Shaping a minibinder for a BadF-type ATPase domain

How does a small protein grip a surface where greasy side chains, exposed backbone and charges lie side by side? This site combines strands, loops and the flank of a helix. Its valines and leucines need nonpolar cover, its backbone needs hydrogen-bond partners, and its arginines offer both a charged tip and a hydrocarbon stem.

The target is a BadF/BadG/BcrA/BcrD type ATPase domain-containing protein from Rathayibacter: MLDELPLAVVRTATPLALRIGIDVGGTKTHVAAIGDDGARLDHVLPSSSWRTGALFSDSGNLARLADLIRSLVRLDERTTLAAGMHGCDTPAQVALAARTLERLLAVPVRVVNDAELLGHAARVGECLQMIVGTGAVVVGRTATGATITADGYGWLLSDFGSAPALLRESVREALVRADRDELGDDSLVGALQNAYGVPDLTELALAVTERAGLTEWGGHAPLVFAHADRGSAVALHVITEAARRLAGNVASLLARGALGDCVVAAGGVITNQPRLQHELRLALAEVAPGVRLEVLDAPPVDGALVLAGAAPDERHHPAP

The starting binder has 64 residues: MVIIFFINEAAQKILEKAKKAFRKEYKKKYGEEIGEPFSPEQWNEFYDWFDEEYFDDDGNFIPR

This is the structural model for those sequences.
């Protein structure tokens, strides 16, 4: 194997005004840096690589984050930084994180809750946020600034609409239909039997159970959509019910005081699957009329980049 | 000022190796052990040293 020098050690001429955006999620941290020449660099790592426990439960967490940032990119007086941070749920926590990081990094720092990043990335005002990818969750903010969530409990029992949940619900629906002698020759069921190397539905149920896992189940989500396009009744049902569950979660958060007339949705399933987008718009019109869906094919960290680059006047008076 | 990015796992390995070398050079220069984490001033000195050590006059990366 030939050793190759990594292109990720990048050198630029000075002066270069950098914007740094950070998405500190519950499990992943995404750092993006963009220069005034438009060059962009991204790094994703587990949040557990620098964060012990909850953000404020260990006094060293923010110092380790600051050291991580400096290990990724050199900072100077022209650098600005913004972070959406899981664990910053009150104005006091936001202010503390911002002051602490400004002290440690010696650059201007703006902090928001990570749940605000999609709204900034989509350039919309107050909104709910929806993730539909390897997991699924809906997040809202109340008038007091509190963050509230619906779903997000994990792939095994919940996360309806996520990649693993689509597989899980497809097999469950097939079993229900078979018990009713209503399954017929469903093309999705046939494709799943082939993917698992099993001859019938009974063996499929066993194989899916024995090989349960986030990656194993989620890897089959594309088959669900492909066979919905071919008219599989199982696939069509599962996608419609996923949309209804996601819309119901939006409605539940609104009833609990979440603000906004827009849901911004991101994640690999929702962004790549027009059928789910269509069904979700229909479901929202039924249970949360007046709420529009914006699908964002960009990562939440782009909202942090927007914040890092915004002039103070622009940040206070965003255009609709 | 020259801006250097360590943007992936392979670059982070280069960084860790370079930090070890810089600690030795720092001790030779100042007679003191450099701590963890680097102070802002020590990071700036590291980056100046890394640019001189790992890049030629044309800006090409020199592997170490």
């Amino acid at each position: 194997m030939l050793d190759e020098l990594p292109l990720a050690v990048v050198r630029t001429a000075t002066p270069l005004a950098l914007r740094i955006g950070i998405d500190v999620g519950g499990t992943k941290t995404h750092v993006a840096a963009i220069g005034d020449d438009g060059a962009r660099l991204d790094h994703v790592l587990p949040s557990s690589s620098w964060r012990t426990g909850a953000l404020f439960s260990d006094s060293g967490n923010l110092a380790r984050l600051a050291d991580l940032i400096r290990s990724l990119v050199r900072l100077d007086e022209r650098t600005t930084l913004a972070a959406g941070m899981h664990g910053c749920d009150t104005p006091a926590q936001v202010a503390l994180a911002a002051r602490t990081l400004e002290r440690l990094l010696a650059v201007p720092v703006r902090v928001v809750n990570d749940a605000e990043l999609l709204g900034h990335a989509a350039r919309v005002g107050e909104c709910l946020q929806m993730i539909v990818g390897t997991g699924a969750v809906v997040v809202g903010r109340t008038a007091t600034g509190a963050t509230i969530t619906a779903d997000g409990y994990g792939w095994l029992l919940s996360d309806f609409g996520s990649a693993p949940a689509l597989l899980r619900e497809s097999v469950r629906e097939a079993l229900v239909r078979a018990d009713r002698d209503e399954l017929g020759d469903d093309s999705l069921v046939g494709a799943l039997q082939n993917a698992y190397g099993v001859p019938d539905l009974t063996e499929l149920a066993l194989a899916v159970t024995e090989r349960a896992g986030l990656t194993e189940w989620g890897g089959h989500a594309p088959l669900v959509f492909a066979h919905a396009d071919r008219g599989s009744a199982v696939a069509l049902h599962v996608i419609t019910e996923a949309a209804r569950r996601l819309a119901g979660n939006v409605a539940s958060l609104l009833a609990r005081g979440a603000l906004g007339d827009c849901v911004v949705a991101a994640g690999g399933v929702i962004t790549n699957q027009p059928r789910l987008q269509h069904e979700l718009r229909l479901a929202l019109a039924e249970v949360a009329p007046g709420v529009r869906l914006e699908v964002l094919d960009a990562p939440p960290v782009d909202g942090a980049l927007v914040l890092a680059g915004a002039a103070p006047d622009e940040r206070h008076h965003p255009a609709p | 000022m020259v801006i250097i990015f360590f943007i992936n796992e392979a670059a982070q390995k280069i960084l860790e190796k370079a930090k070890k070398a810089f600690r030795k050079e720092y001790k030779k220069k100042y007679g003191e052990e450099i701590g963890e984490p680097f102070s802002p001033e020590q990071w700036n000195e590291f980056y100046d040293w890394f640019d001189e050590e790992y890049f030629d006059d044309d800006g090409n990366f020199i592997p170490r």

All structures and outcomes here are model predictions, and none has been tested by experiment.

At the start, binder residues 3 to 7 form backbone hydrogen bonds with the target's Ala8, Val10 and Thr12 on one side and Leu72 and Arg74 on the other. The binder's second helix faces the target's Asp67, Arg70, Arg74 and Arg11. Each mutant is made from the running best and compared with it, beginning with this design.

What happens with N44H, F61Y and P63N together?

Result: A predicted loss. The binder's Asn44 has a hydrogen bond involving backbone with the target's Arg74, its Phe61 covers the target's Val9, and Pro63 has no lasting contact. The mutant cannot be placed reliably, so its contacts are unknown and no single change can be blamed.

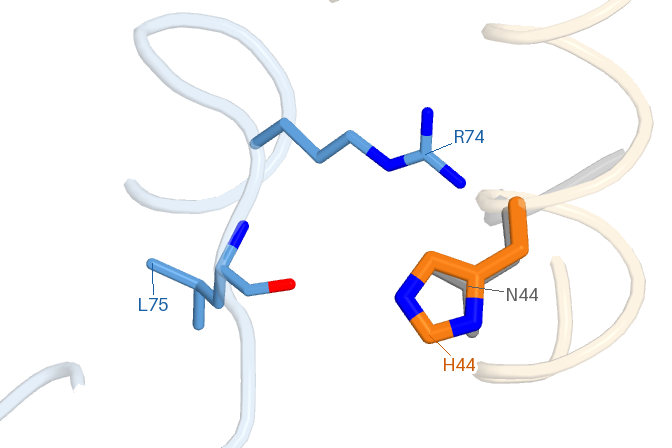
N44H near the target's Arg74 and Leu75, with the mutant laid onto the earlier pose; old side chains are gray, new ones orange and target residues blue. These views use one predicted model apiece and draw its polar contacts as dashes; the text counts only contacts that most of the models share.

How does the binder respond to I7F, N8Y and D51W?

Result: The prediction is a loss. Binder Ile7 sits against the target's Ala8 and Leu41, binder Asn8 also touches Ala8, and binder Asp51 forms a salt bridge with the target's Arg11. The aromatic rings may crowd the site, and tryptophan cannot supply that charge, but no dependable structure emerges to test either idea.

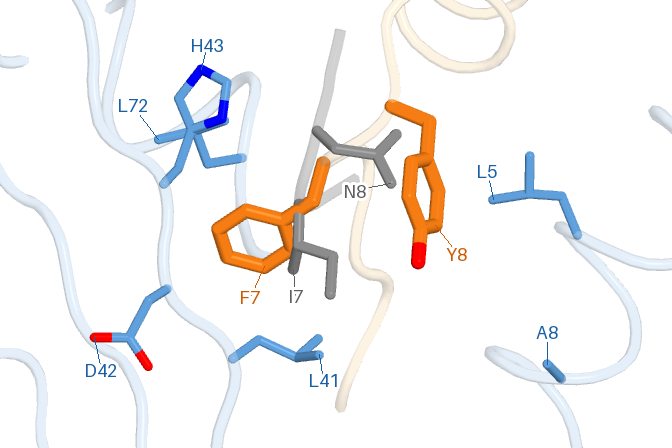
I7F and N8Y with the target's Ala8, Leu41, His43 and Leu72.

What does F61W do by itself?

Result: The predicted standing is essentially unchanged, and the change is not kept. In the binder's tail loop, Phe61 rests on the target's Val9, whereas Trp61 lies against Leu5 and Pro6. One nonpolar contact seems to substitute for another.

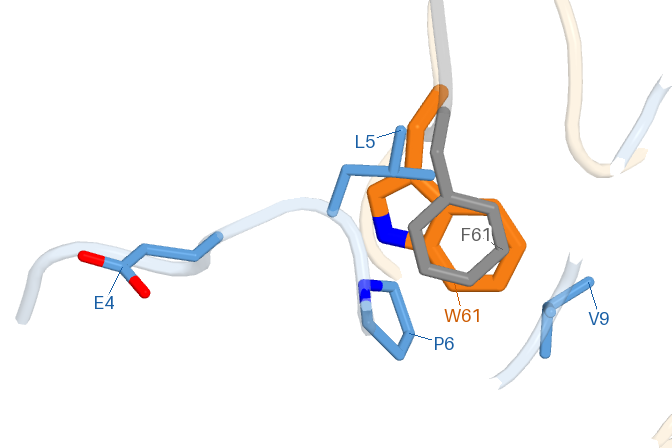
F61W with the target's Leu5, Pro6 and Val9.

What if W43R and Y47S accompany F61W?

Result: This combination gives a predicted loss. On the binder's second helix, Trp43 hydrogen-bonds to the target's Asp67 and covers Arg70 and Ser71, while Tyr47 bonds to the Arg70 backbone and leans on Arg74. The mutant has no trustworthy placement. Since F61W alone is neutral, suspicion falls on removing the helix's aromatic rings.

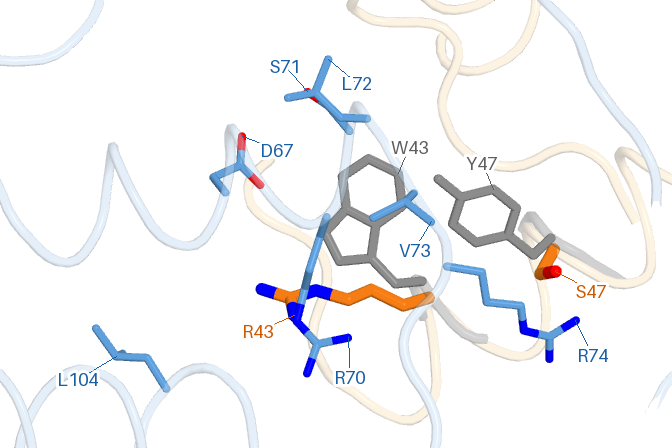
W43R and Y47S laid onto the earlier pose, near the target's Asp67, Arg70, Ser71 and Arg74.

How does W43Y fare alone?

Result: It brings a predicted loss, and the model cannot settle on a complex. Tyrosine is aromatic and can donate a hydrogen bond, but its ring is smaller and its donor lies elsewhere. The broad indole of the binder's Trp43 probably fits the target's Arg70 region in a way tyrosine cannot copy.

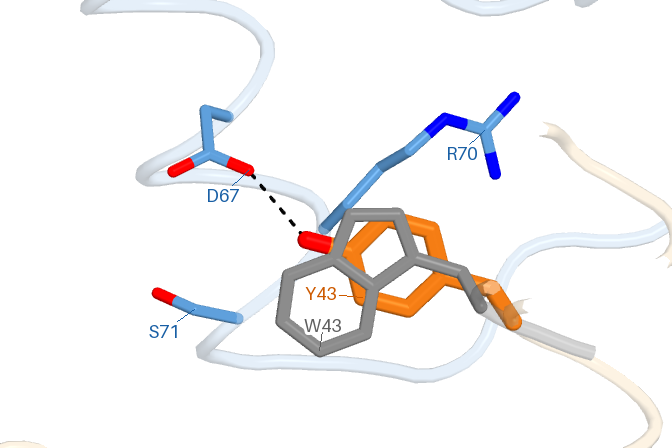
W43Y with the target's Asp67, Arg70 and Ser71.

What follows from F5W, Y47M and F55R?

Result: A loss is predicted. The binder's strand residue Phe5 nestles among the target's Val10, Leu18, Leu41 and Val73, and its loop residue Phe55 covers Val9 and Arg11. The mutant enlarges the first, makes the second positive beside an arginine, and removes the hydroxyl of binder Tyr47. With its placement uncertain, any of these could be responsible.

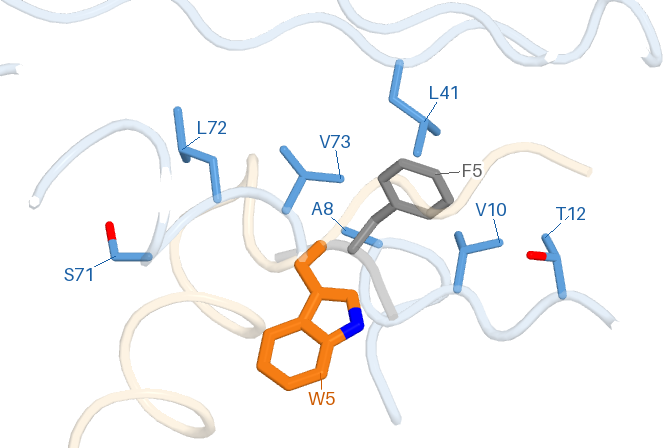
F5W laid onto the earlier pose, among the target's Val10, Thr12, Leu41 and Val73.

What is the effect of F5E with D48E?

Result: The pair yields a predicted loss, with no reliable bound structure. D48E keeps the charge that pairs with the target's Arg74, while F5E puts a carboxylate where the binder meets valines and leucines. The cost of burying that charge is the likelier cause, though the changes are not tested separately.

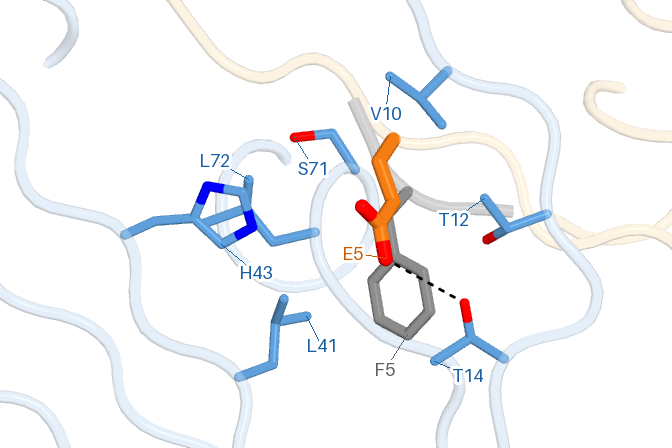
F5E with the target's Val10, Thr12, Leu41 and Leu72.

Where do E9T and W43D leave the design?

Result: They leave it with a predicted loss and an unresolved pose. Glu9, on the binder's first helix, has no regular target partner. Aspartate at binder position 43 removes the indole and brings negative charge near the target's Asp67. The outcome is consistent with a preference for tryptophan there.

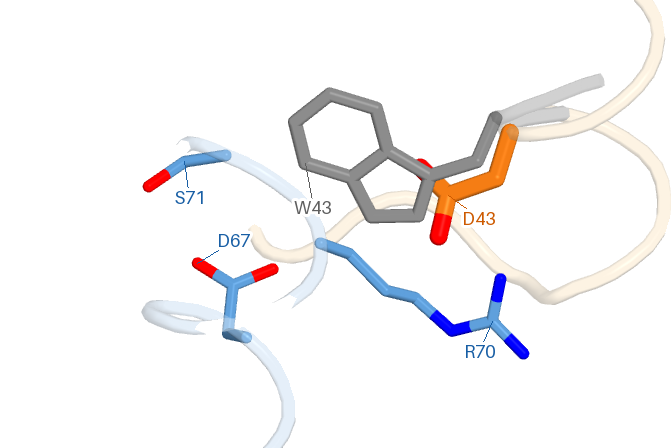
W43D laid onto the earlier pose, beside the target's Asp67, Arg70 and Ser71.

What comes of pairing F5M with N8Y?

Result: The model predicts a loss and finds no convincing arrangement. Methionine keeps binder position 5 nonpolar but gives up the rigid ring, and tyrosine adds bulk where binder Asn8 meets the target's Ala8. Their separate effects are unknown.

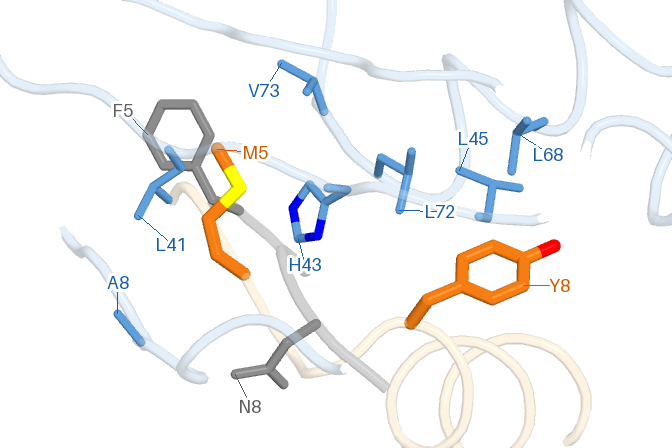
F5M and N8Y with the target's Ala8, Leu41, Leu72 and Val73.

How do I7V and P37Y perform?

Result: A predicted gain makes this mutant the running best. Binder Val7 keeps the backbone bond to the target's Ala8 and the contacts with Ala8 and Leu41, though the bond to His43 goes. In a binder loop, Pro37 touches only the target's Asp67, while Tyr37 also reaches Ala63; binder Pro40 leaves Arg70. Wider coverage of the target helix may help, but the changes share the credit.

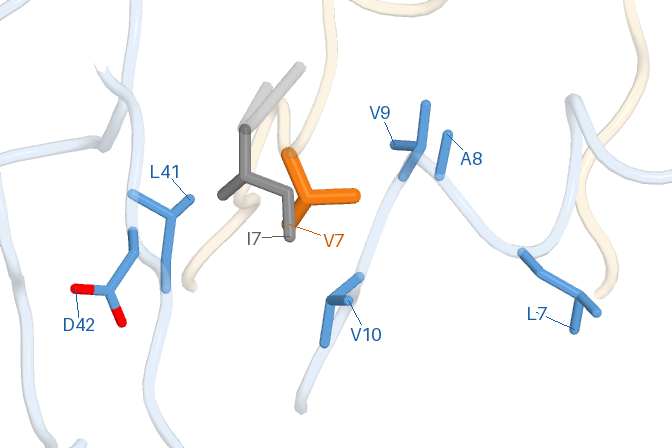
I7V with the target's Ala8, Val9, Val10 and Leu41.

What do D51W and F55R do to this design?

Result: They produce a predicted loss. Binder Trp51 touches the target's Val9 but gives up the salt bridge to Arg11, and binder Arg55 holds neither of Phe55's contacts with Val9 and Arg11. Binder residues 3 and 5 also lose their backbone bonds to the target's Thr12 and Val10. The acid and ring together may help hold this target strand in place.

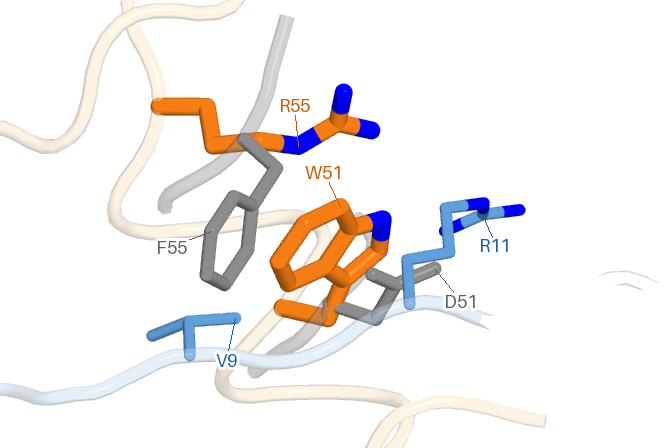
D51W and F55R with the target's Val9 and Arg11.

What happens on combining M1A, V2P and D48S?

Result: The outcome is a predicted gain, and these changes are carried forward. Binder Ala1 only grazes the target's Asp76, which Met1 lies against. Pro2 keeps Val2's contact with the target's Arg11, drops Thr12 and adds a backbone hydrogen bond to Arg74. Ser48 replaces a salt bridge to Arg74 with a hydrogen bond. Binder Ile4 gains contact with both arginines, while the binder's Lys19 and Asn44 lose their bonds to Asp67 and Arg74, respectively. Proline may stiffen the approach to the strand, although nothing isolates its effect.

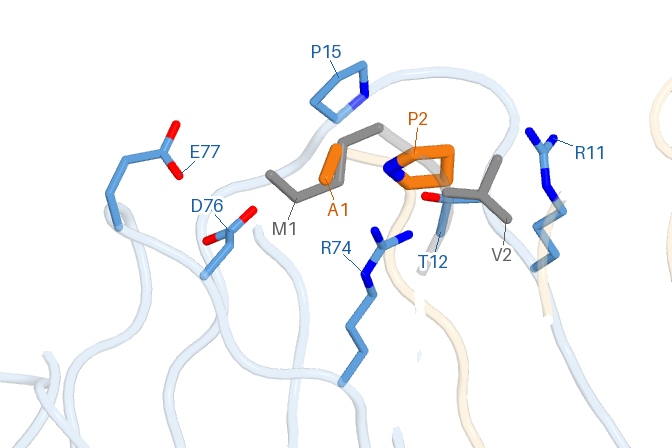
V2P and M1A with the target's Arg11, Thr12, Pro15, Arg74 and Asp76.

How does a mutant with A1E, I3Y and F5Y compare?

Result: It suffers a large predicted loss and cannot be positioned with confidence. Binder Ile3 fits against the target's Thr12, Leu16 and Leu18, where tyrosine may be too bulky. F5Y brings a hydroxyl into a nonpolar cluster, and A1E puts an acid near the target's Asp76. Each is a plausible contributor.

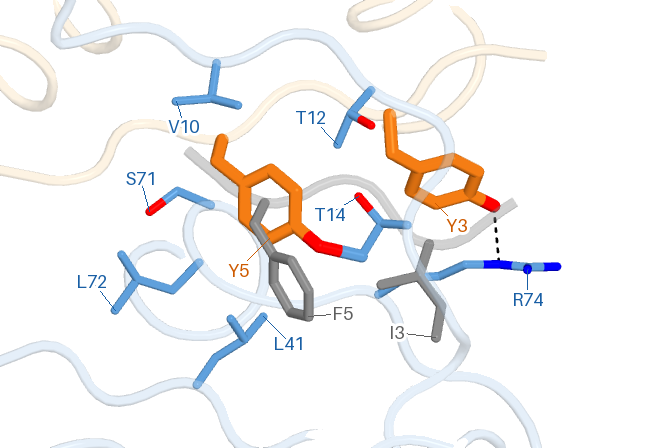
F5Y and I3Y with the target's Val10, Thr12, Leu41 and Arg74.

What is the outcome of A1G with F50A?

Result: A large loss is predicted. Binder Gly1 skims the surface much as Ala1 does, but Ala50 loses Phe50's contact with the target's Val9. The binder's Phe6 and Tyr47 also lose side-chain contact with the target's Leu72 and Val73, respectively. The missing ring is the likelier cause, perhaps because it also supports neighboring binder residues.

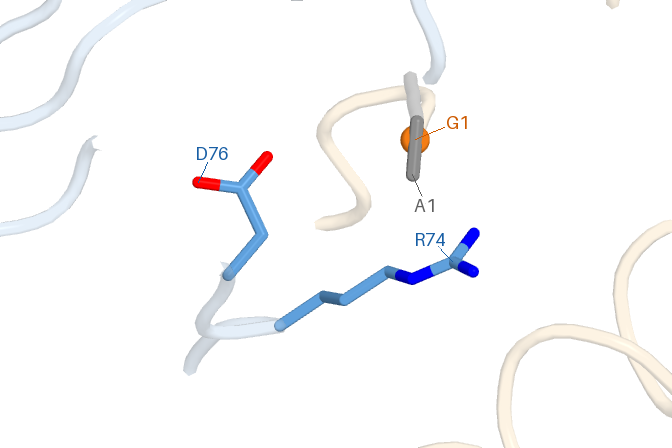
A1G with the target's Arg74 and Asp76.

What about F5M together with N8A?

Result: There is no clear predicted gain or loss, and the running best stays. The binder shifts, and neither new residue keeps a steady target contact. Its Pro2 leaves the target's Arg11 and Arg74, and its Ile3 loses the backbone pairing with Thr12, while its Val7, Ala10 and Ile14 find Val9, Leu5 and Val10, respectively. The tie comes from a different arrangement, so it does not show that methionine fills Phe5's place.

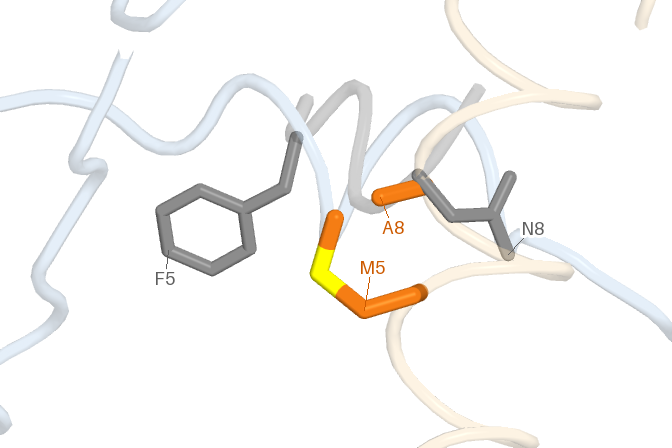
F5M and N8A, with the old binder laid onto the new pose and no target residue near enough to draw.

What does I3T do alone?

Result: It delivers a large predicted gain and is kept. Binder Thr3 preserves Ile3's hydrogen bonds to the target's Thr12 and its contacts with Thr12, Leu16 and Leu18, and adds a hydrogen bond to the Leu16 backbone. Threonine is branched like isoleucine, so it probably retains the fit while its hydroxyl satisfies an exposed backbone group. The binder's Phe5 also reaches Leu16, and its Lys19 regains the salt bridge to Asp67.

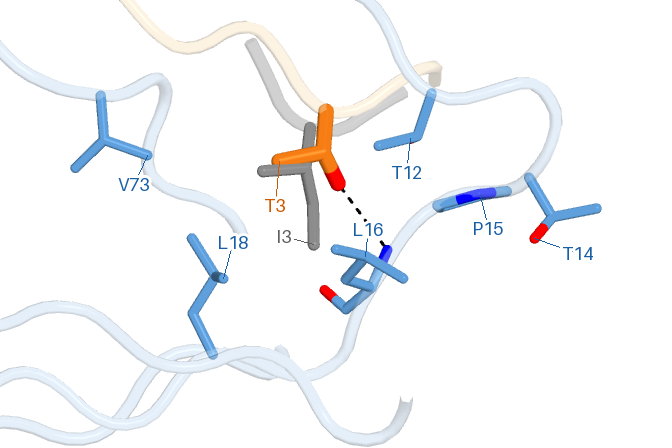
I3T with the target's Thr12, Pro15, Leu16 and Leu18.

The best design overall carries M1A, V2P, I3T, I7V, P37Y and D48S. It shows a large predicted gain over the start, and its interface is modelled with confidence.

Its sequence is: APTIFFVNEAAQKILEKAKKAFRKEYKKKYGEEIGEYFSPEQWNEFYSWFDEEYFDDDGNFIPR

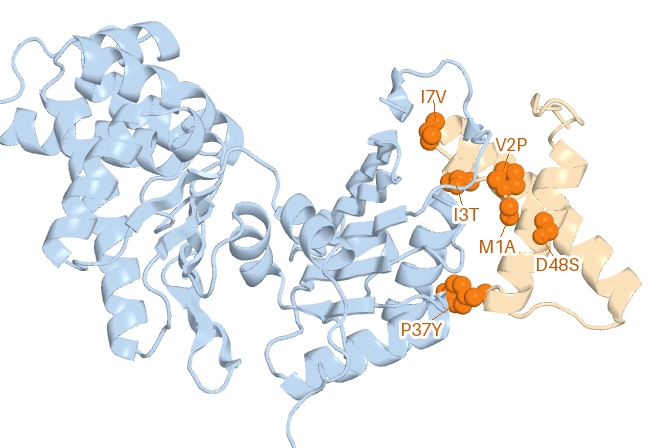
The final complex, with the target pale blue, the binder pale orange and side chains that differ from the start as orange spheres.

For this target, the predictions favor backbone pairing through binder residues 3 to 7, with threonine at 3 to reach the target's Leu16 backbone and phenylalanine at 5 to fill the nonpolar cluster in this pose. They favor tryptophan at 43 against the target's Arg70. Less directly, they support Tyr47 beside the target's Arg74, Phe50 and Phe55 over its Val9, and Asp51 opposite its Arg11. The binder's Pro2, Val7, Tyr37 and Ser48 are favored only as parts of combinations, and position 61 accepts phenylalanine or tryptophan.

The predictions argue against replacing Trp43, even with tyrosine. On the evidence of combined changes, they also discourage charged or larger side chains at binder position 5, bulky rings at 3, 7 and 8, and stripping away the rings and acid that surround the target's Val9 and Arg11.